# Fitting a minibinder to uroporphyrin-III methyltransferase

The binder covers a loop-rich surface of bacterial uroporphyrin-III methyltransferase, where lysines and arginines lie among exposed tryptophans, histidines and a leucine. All structures and outcomes here are computed, and none rests on a binding measurement.

Target sequence: MRVVKIHDLRSGDVAAGDGRTILVDRLWPRGVAKDSVDLDDWFKEVAPSPDLRKWFGHDPDRFDEFADRYRHELDERAAAINRPDSATGDRSSDDDDSETDELAELLAAAADATVAKPLYLAYAAKDRDHNHALVLAAWLRNEID

Starting binder, 89 residues: SSLIKELISLFASILKKYEKYQYKNYLEFVKEIEGMSQEEKLDELYYYIDEYLYNSFDDPDYYDDTEEEKEEWRELYRLFKEEKKKRNQ

Backbone model:
């Protein structure tokens, strides 16, 4: 799988080809029209919590601790996929067939990815070296191994 | 304060004018938090704006907007930074 800034997909500097492109940001990127970029999905629920991202403040000196805390959030969410009956009681939903666990789908997409059909994780953060998409990609690699 | 309410209104108007798809997503978020207290809703909307501006303002890859769009976002950003300073004082 690969990490790509969404602006590089929009400009064509990165061509997805037969690959699957998934936006992993919480918010839709400013200035990007839906039809201006070739995205297959938007999995906003895989992004870091608002509190964690606010604490990080995109400070490079905090990146190692941010990565640690985001991995813990992902671990907790992954465990929830496998725990339909939590300590607070049975999971109940009016329409389970319409609900999709985005982290579960992302894990499946990562497992299905090949050299010919890579998975692209798209992000909009301005810092290309210190962002959540890099942490998520590394976490996914460890999970599918 | 009344400033945060004015900033929220301005933010929504800029989204509606330039960012139709984001405006739709923003309205869905507003609906999801509708059950919260007014104070909690204002805090959630403050965070939404804060995150949105960080992801796009000062990003060299992003400054392909028209000068009209850039100016409206710059005005919001300037005012929003004043609100942030008040909250930290």
């Amino acid at each position: 799988m690969r990490v790509v800034k969404i602006h590089d997909l929009r400009s064509g500097d990165v061509a997805a080809g037969d690959g699957r492109t998934i936006l992993v940001d919480r918010l839709w990127p400013r200035g990007v029209a839906k039809d201006s970029v070739d995205l297959d999905d938007w999995f906003k629920e895989v992004a870091p919590s608002p509190d964690l991202r606010k604490w990080f403040g995109h400070d490079p000196d905090r990146f190692d601790e941010f990565a640690d805390r985001y991995r813990h959030e992902l671990d907790e969410r992954a465990a929830a996929i496998n725990r339909p009956d939590s300590a607070t009681g049975d999971r109940s939903s009016d329409d389970d067939d319409s609900e999709t666990d985005e982290l579960a789908e992302l894990l499946a997409a990562a497992a299905d990815a090949t050299v010919a059909k890579p998975l692209y994780l798209a992000y909009a953060a301005k810092d290309r070296d210190h962002n959540h998409a890099l942490v998520l990609a590394a976490w996914l690699r460890n999970e599918i191994d | 304060s009344s400033l945060i309410k004015e900033l929220i209104s301005l933010f929504a108007s800029i989204l509606k004018k330039y960012e139709k798809y984001q405006y739709k997503n923003y309205l869905e978020f507003v609906k999801e938090i509708e059950g919260m207290s007014q104070e909690e809703k204002l805090d959630e909307l403050y965070y939404y704006i804060d995150e949105y501006l960080y992801n796009s303002f000062d990003d060299p890859d992003y400054y392909d907007d028209t000068e009209e769009e850039k100016e409206e976002w710059r005005e919001l950003y300037r005012l929003f930074k004043e609100e942030k300073k008040k909250r930290n004082q």

At the start, binder helix 2 lies against target W28, K34 and W42, and helix 3 meets target L27, R53, K54 and H58. The acidic loop that follows reaches target K5, H7, R30 and K126. Each mutant is built on the baseline, the best design so far, and compared with it. Target residues are labelled as such, and all others belong to the binder.

## Y21E, Q22M and D50E

The Y21E/Q22M/D50E mutant is predicted to bind more tightly than the starting baseline. On helix 2, M22 gives up glutamine's hydrogen bond to the target W28 backbone but spreads across target W28, P29 and R30, a stretch that may suit a flexible, nonpolar side chain. E21 still rests against target W28 and K34, and position 50 has no lasting contact. All three mutations carry forward, their individual effects unresolved.

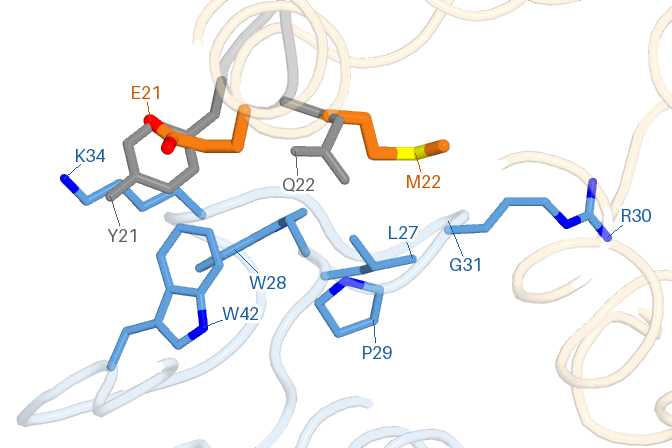
Q22M and Y21E near target W28, P29, R30 and K34, with old side chains gray, new ones orange and target residues blue. These views use one predicted model apiece and draw its polar contacts as dashes; some don't hold up in repeat predictions, and the text doesn't count them.

## N25S and N55D

With N25S and N55D included, the binder is expected to track the baseline closely. The smaller S25 only grazes target W42, while position 55 moves from target A125 to K126 and hydrogen-bonds to its backbone. The loss and gain may cancel, and the baseline stands.

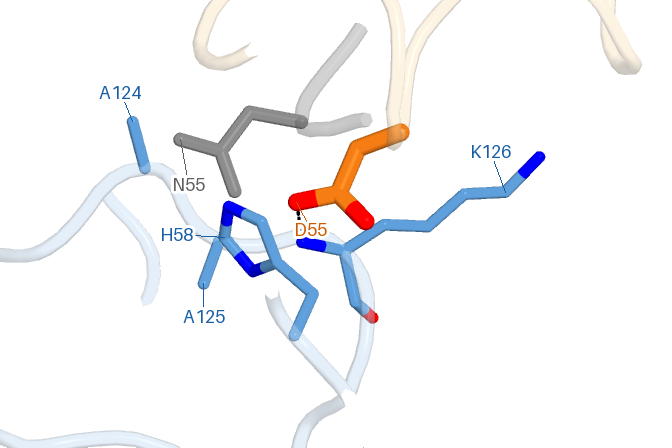
N55D near target H58, A125 and K126.

## E51Q, Y54F and D64E

Against the target, E51Q, Y54F and D64E make for a far worse predicted binder. Neutral Q51 keeps a hydrogen bond to target H58 but loses the salt bridge to target R53. F54 leaves target H58, E64 loses a faint contact with target R10, and the binder shifts. Weaker anchoring of helix 3 is a plausible cause.

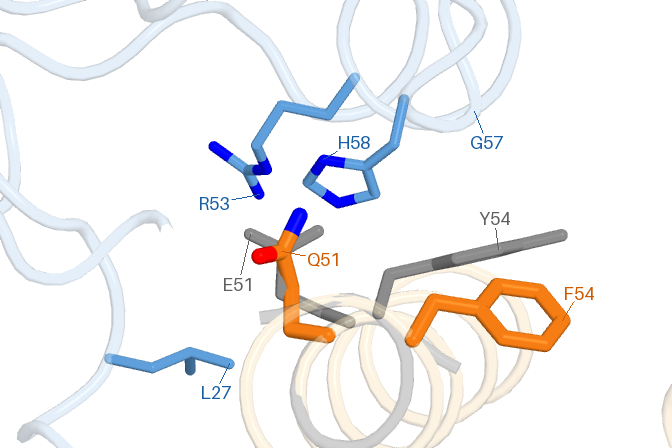
E51Q and Y54F near target L27, R53 and H58.

## E19W, E28V and Y62R

Carrying E19W, E28V and Y62R, the binder is predicted to bind far worse than the baseline. R62 loses tyrosine's contacts with target H7 and brings a positive charge beside target R30, which suggests repulsion. W19 rests on target G31, and V28 cannot keep glutamate's salt bridge to target K44.

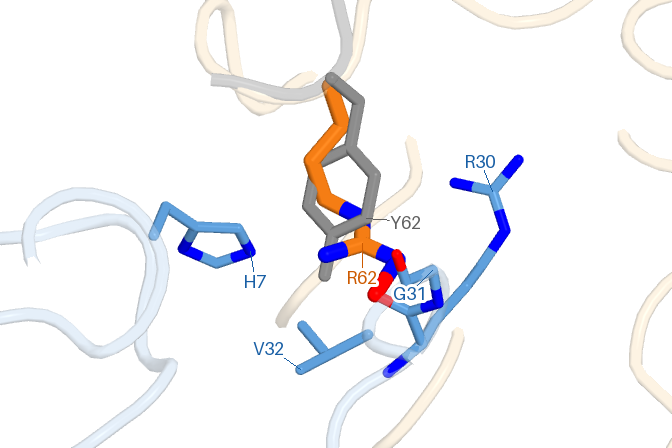
Y62R near target H7, R30 and G31.

## E19D and M22F

The E19D/M22F mutant has a lower predicted affinity than the baseline. Position 19 remains marginal, but F22 touches only target R30, giving up methionine's contacts with target W28 and P29. Other helix 2 contacts also disappear, so the rigid ring may fit this stretch poorly.

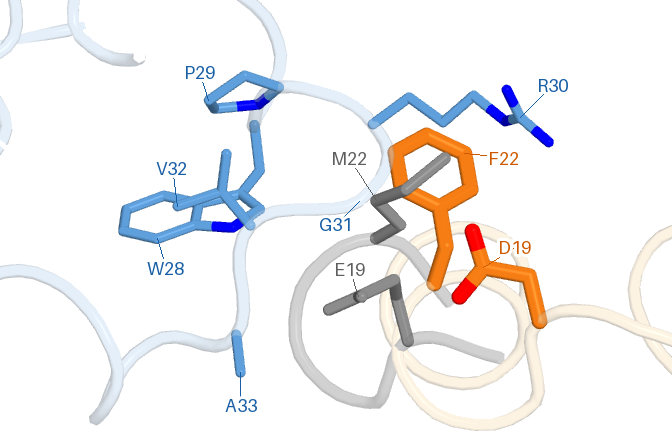
M22F and E19D along target W28 through A33.

## Y77R and E83Y

With Y77R and E83Y included, the binder is expected to outbind the baseline. Neither helix 4 position steadily touches the target before or after, so direct contacts do not explain the gain. Elsewhere, E50 gains a hydrogen bond to target H58, and Y54 and N55 engage target K126. Both mutations join the baseline.

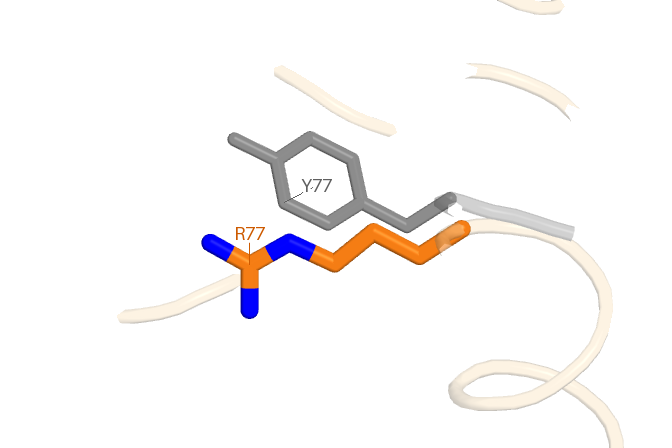
Y77R, with no target residue close enough to draw.

## E28Q, N55L and D59M

E28Q, N55L and D59M make for a much weaker binder in the prediction. Leucine cannot supply asparagine's hydrogen bond to the target K126 backbone, and M59 trades a salt bridge with target K5 for contact with target H7. Q28 loses a faint contact with target K44, and the binder moves, perhaps for want of these polar links.

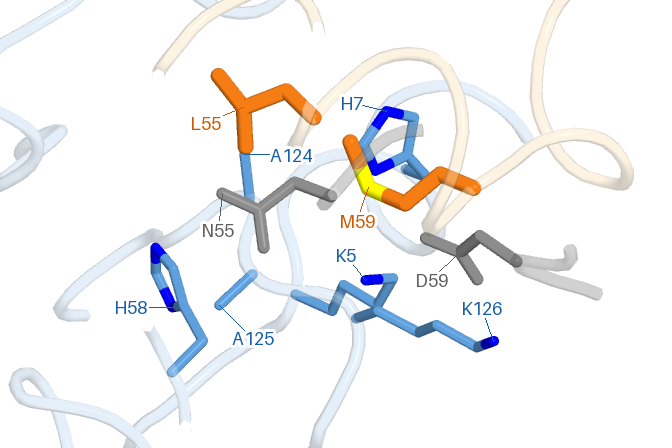
D59M and N55L near target K5, H7 and K126.

## E19N, Y48E and N55G

Carrying E19N, Y48E and N55G, the binder falls far below the baseline in computed affinity. E48 pairs with target R26 but abandons target L27, G55 loses the bond to target K126, and N19 bonds to the backbone of target V32 instead of target G31. The binder shifts, and the new salt bridge apparently cannot repay the losses.

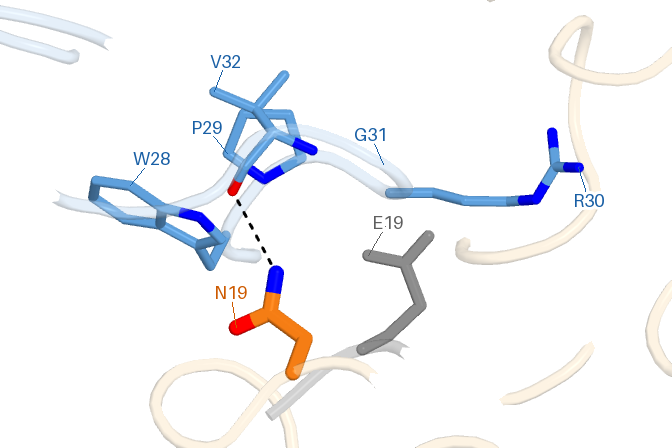
E19N near target R30, G31 and V32.

## E21Y, E44Q and N55W

The E21Y/E44Q/N55W mutant is predicted to bind far less tightly than the baseline. No reliable arrangement of the complex emerges, so its contacts are unknown. E21Y restores the starting residue, Q44 lacks the charge that pairs with target K54, and W55 may be too bulky for asparagine's place beside target K126.

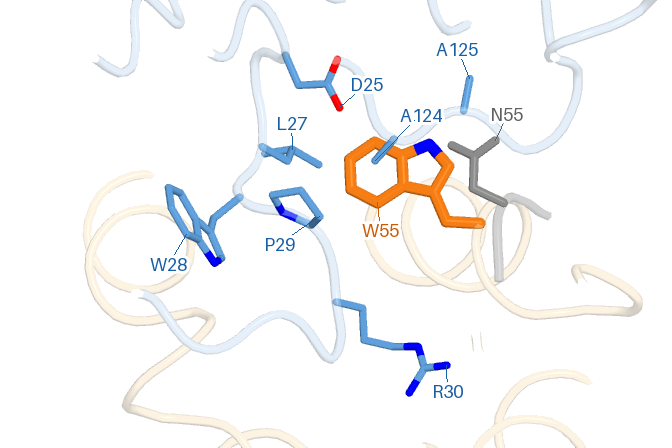
N55W with target L27, W28, A124 and A125.

## N25I, E51H and Y54E

With N25I, E51H and Y54E included, the binder is expected to underperform the baseline by a wide margin. I25 adds contact with target W28, but H51 loses the hydrogen bond to target H58, and E54 no longer lies against that ring. The helix 3 changes may be responsible, although neither is tested alone.

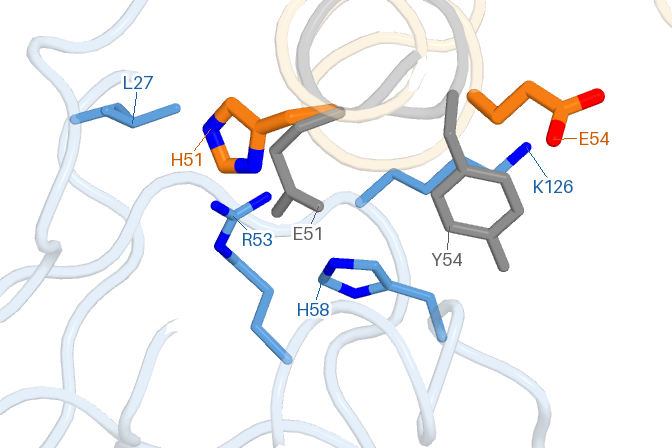
E51H and Y54E near target L27, R53, H58 and K126.

## E44Q and D58E

Against the target, E44Q and D58E make for a far poorer modelled binder. Position 58 only brushes target K126 with either acid, whereas Q44 loses the salt bridge to target K54. The binder shifts and sheds hydrogen bonds to target H58 and K126. The lost charge is the likelier cause, though the longer E58 could contribute.

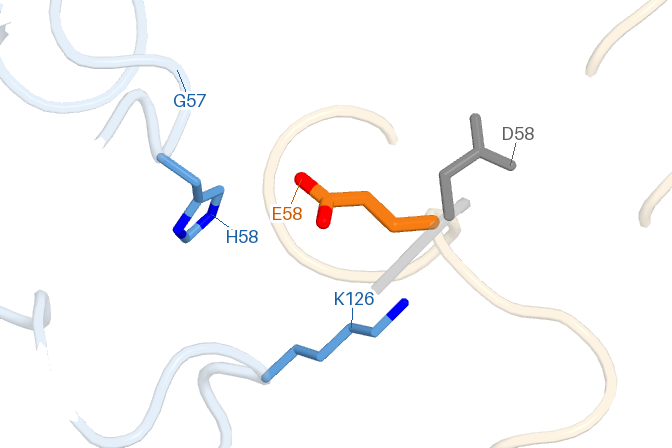
D58E near target G57, H58 and K126, with the old binder laid onto the new pose.

## E44Y, S56Y and Y62E

Carrying E44Y, S56Y and Y62E, the binder is predicted to bind much worse than the baseline. The salt bridge to target K54 again disappears, and positions 56 and 62 both release target R30. In the shifted complex, bulky Y56 reaches target D25 and A124, and the E62 backbone bonds to target R10. These seem poor substitutes.

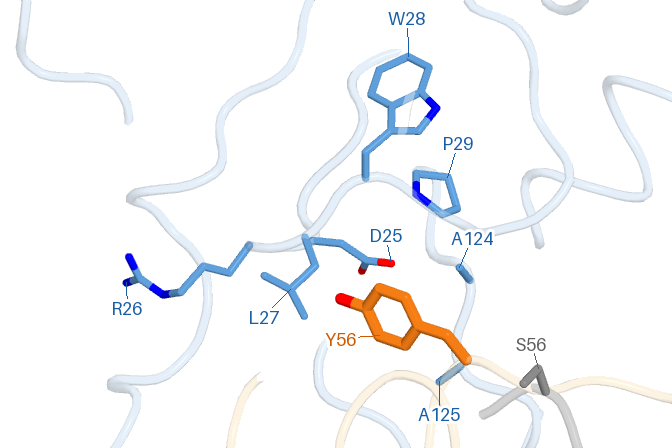
S56Y near target D25 and A124, with the old binder laid onto the new pose.

## N25W and W73D

The N25W/W73D mutant is predicted to bind about as tightly as the baseline. The large W25 ring touches target W28 as well as target W42, and D73 replaces packing against target R30 with a salt bridge. Y52, however, loses contact with target L27 and W28. The exchanges may balance, and neither mutation is kept.

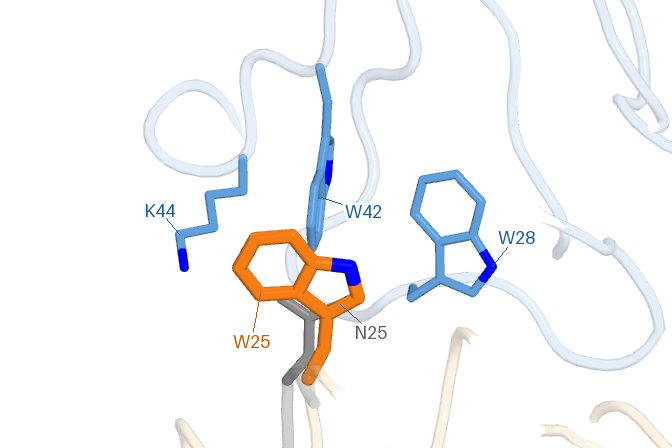
N25W near target W28, W42 and K44.

## E21D and E28Q

With E21D and E28Q included, the binder is expected to underperform the baseline. D21 retains contact with target W28 and K34 and adds a hydrogen bond to the latter's backbone, while Q28 loses only a glancing contact with target K44. These local changes explain little, but hydrogen bonds lost elsewhere, to target H58, K126 and R30, may matter.

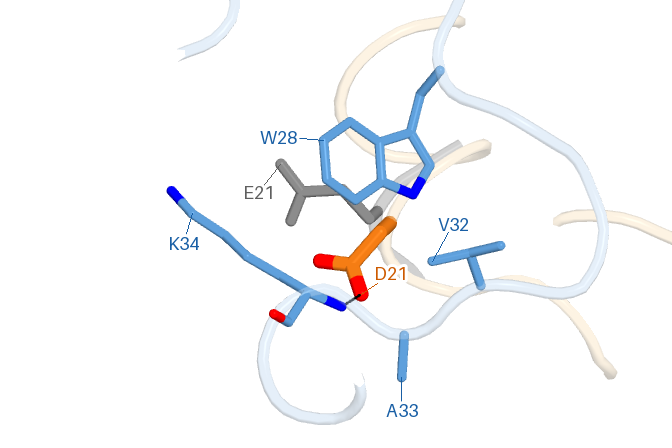
E21D near target W28 and K34.

## E28V, Y54V and F57H

E28V, Y54V and F57H make for a better predicted binder. Where F57 offers only a backbone hydrogen bond to target K126, H57 lies against target K5 and K126 and hydrogen-bonds to the former, as a ring with nitrogen atoms can. Compact V54 still touches target H58, and its backbone bonds to target K126. N55 gains contacts with both, suggesting a closer fit, while V28 has no lasting contact. All three carry forward as a set.

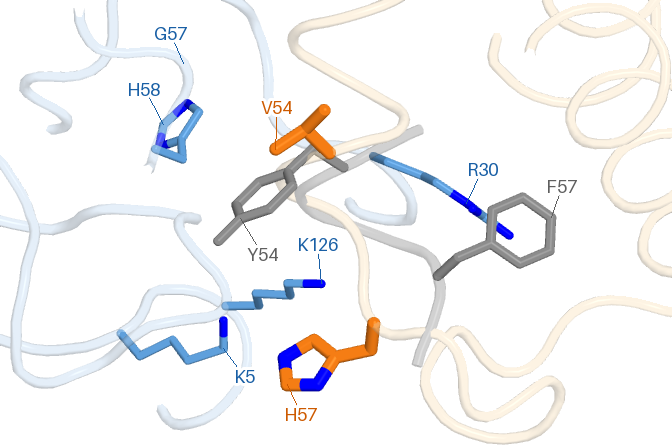
Y54V and F57H near target K5, H58 and K126.

## M22Y and Y47D

Carrying M22Y and Y47D, the binder is predicted to bind far worse than the baseline, and it cannot be placed reliably on the target. Tyrosine may fit poorly where methionine spans target W28 through R30. Aspartate, despite its complementary charge, lacks the ring that Y47 lays against target K54.

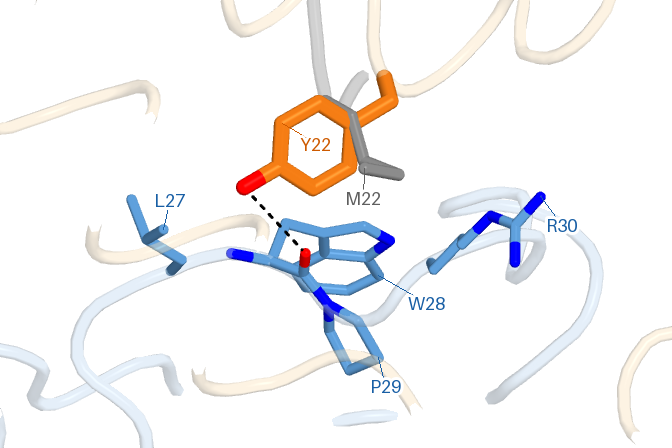
M22Y with target L27, W28, P29 and R30.

## E19P and Y47K

The E19P/Y47K mutant has a far lower predicted affinity than the baseline, and its position on the target is likewise uncertain. Proline may distort the loop where E19 bonds to the target G31 backbone, and K47 would replace an aromatic contact with a like charge near target K54. The baseline is unchanged.

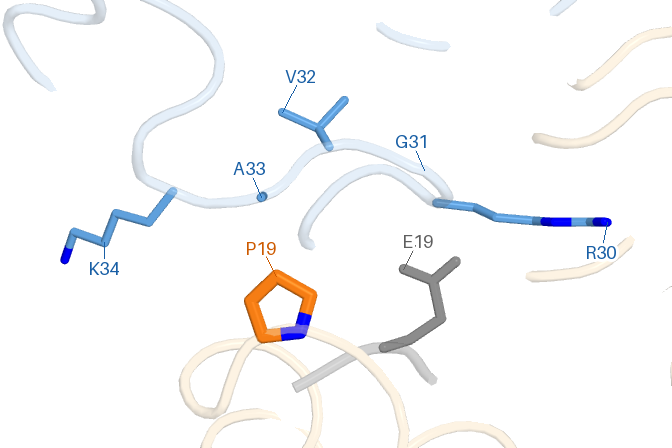
E19P near target R30, G31 and V32, with the mutant laid onto the earlier design's pose.

## The final design and what the target wants

The best design combines Y21E, Q22M, D50E, Y77R, E83Y, E28V, Y54V and F57H. It is predicted to bind far better than the start, and its interface is modelled with confidence.

Final sequence: SSLIKELISLFASILKKYEKEMYKNYLVFVKEIEGMSQEEKLDELYYYIEEYLVNSHDDPDYYDDTEEEKEEWRELRRLFKEYKKKRNQ

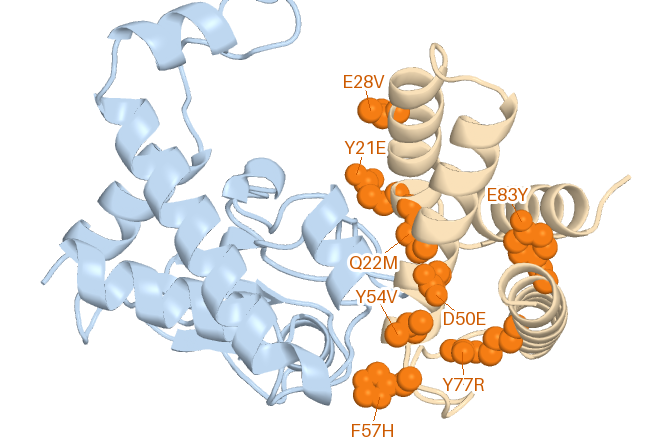
The final complex, with the target pale blue, the binder pale orange and side chains that differ from the start as orange spheres.

Because the mutations come in groups, preferences at single positions are inferences. The predictions favor nonpolar cover for target L27 through R30, supplied by flexible M22 and aromatic Y48 and Y52. Around this patch they favor well-placed acids: E21, E44, E51 and D65 pair with target K34, K54, R53 and R30, respectively. Aromatic Y47 and Y62 lie against target K54 and H7. Near target H58, K126 and K5, the favored combination is compact V54, a small hydrogen-bonding residue at 55 and a polar ring at 57. Positions 25, 28 and 73 appear more tolerant.

The predictions disfavor mutants that neutralize E44 or E51, put an aromatic ring at 22, replace the tyrosines at 47, 48 or 62 with charged residues, or put leucine, glycine or tryptophan at 55. Even on this positively charged surface, an added acid seems a poor bargain when it removes one of those tyrosine rings.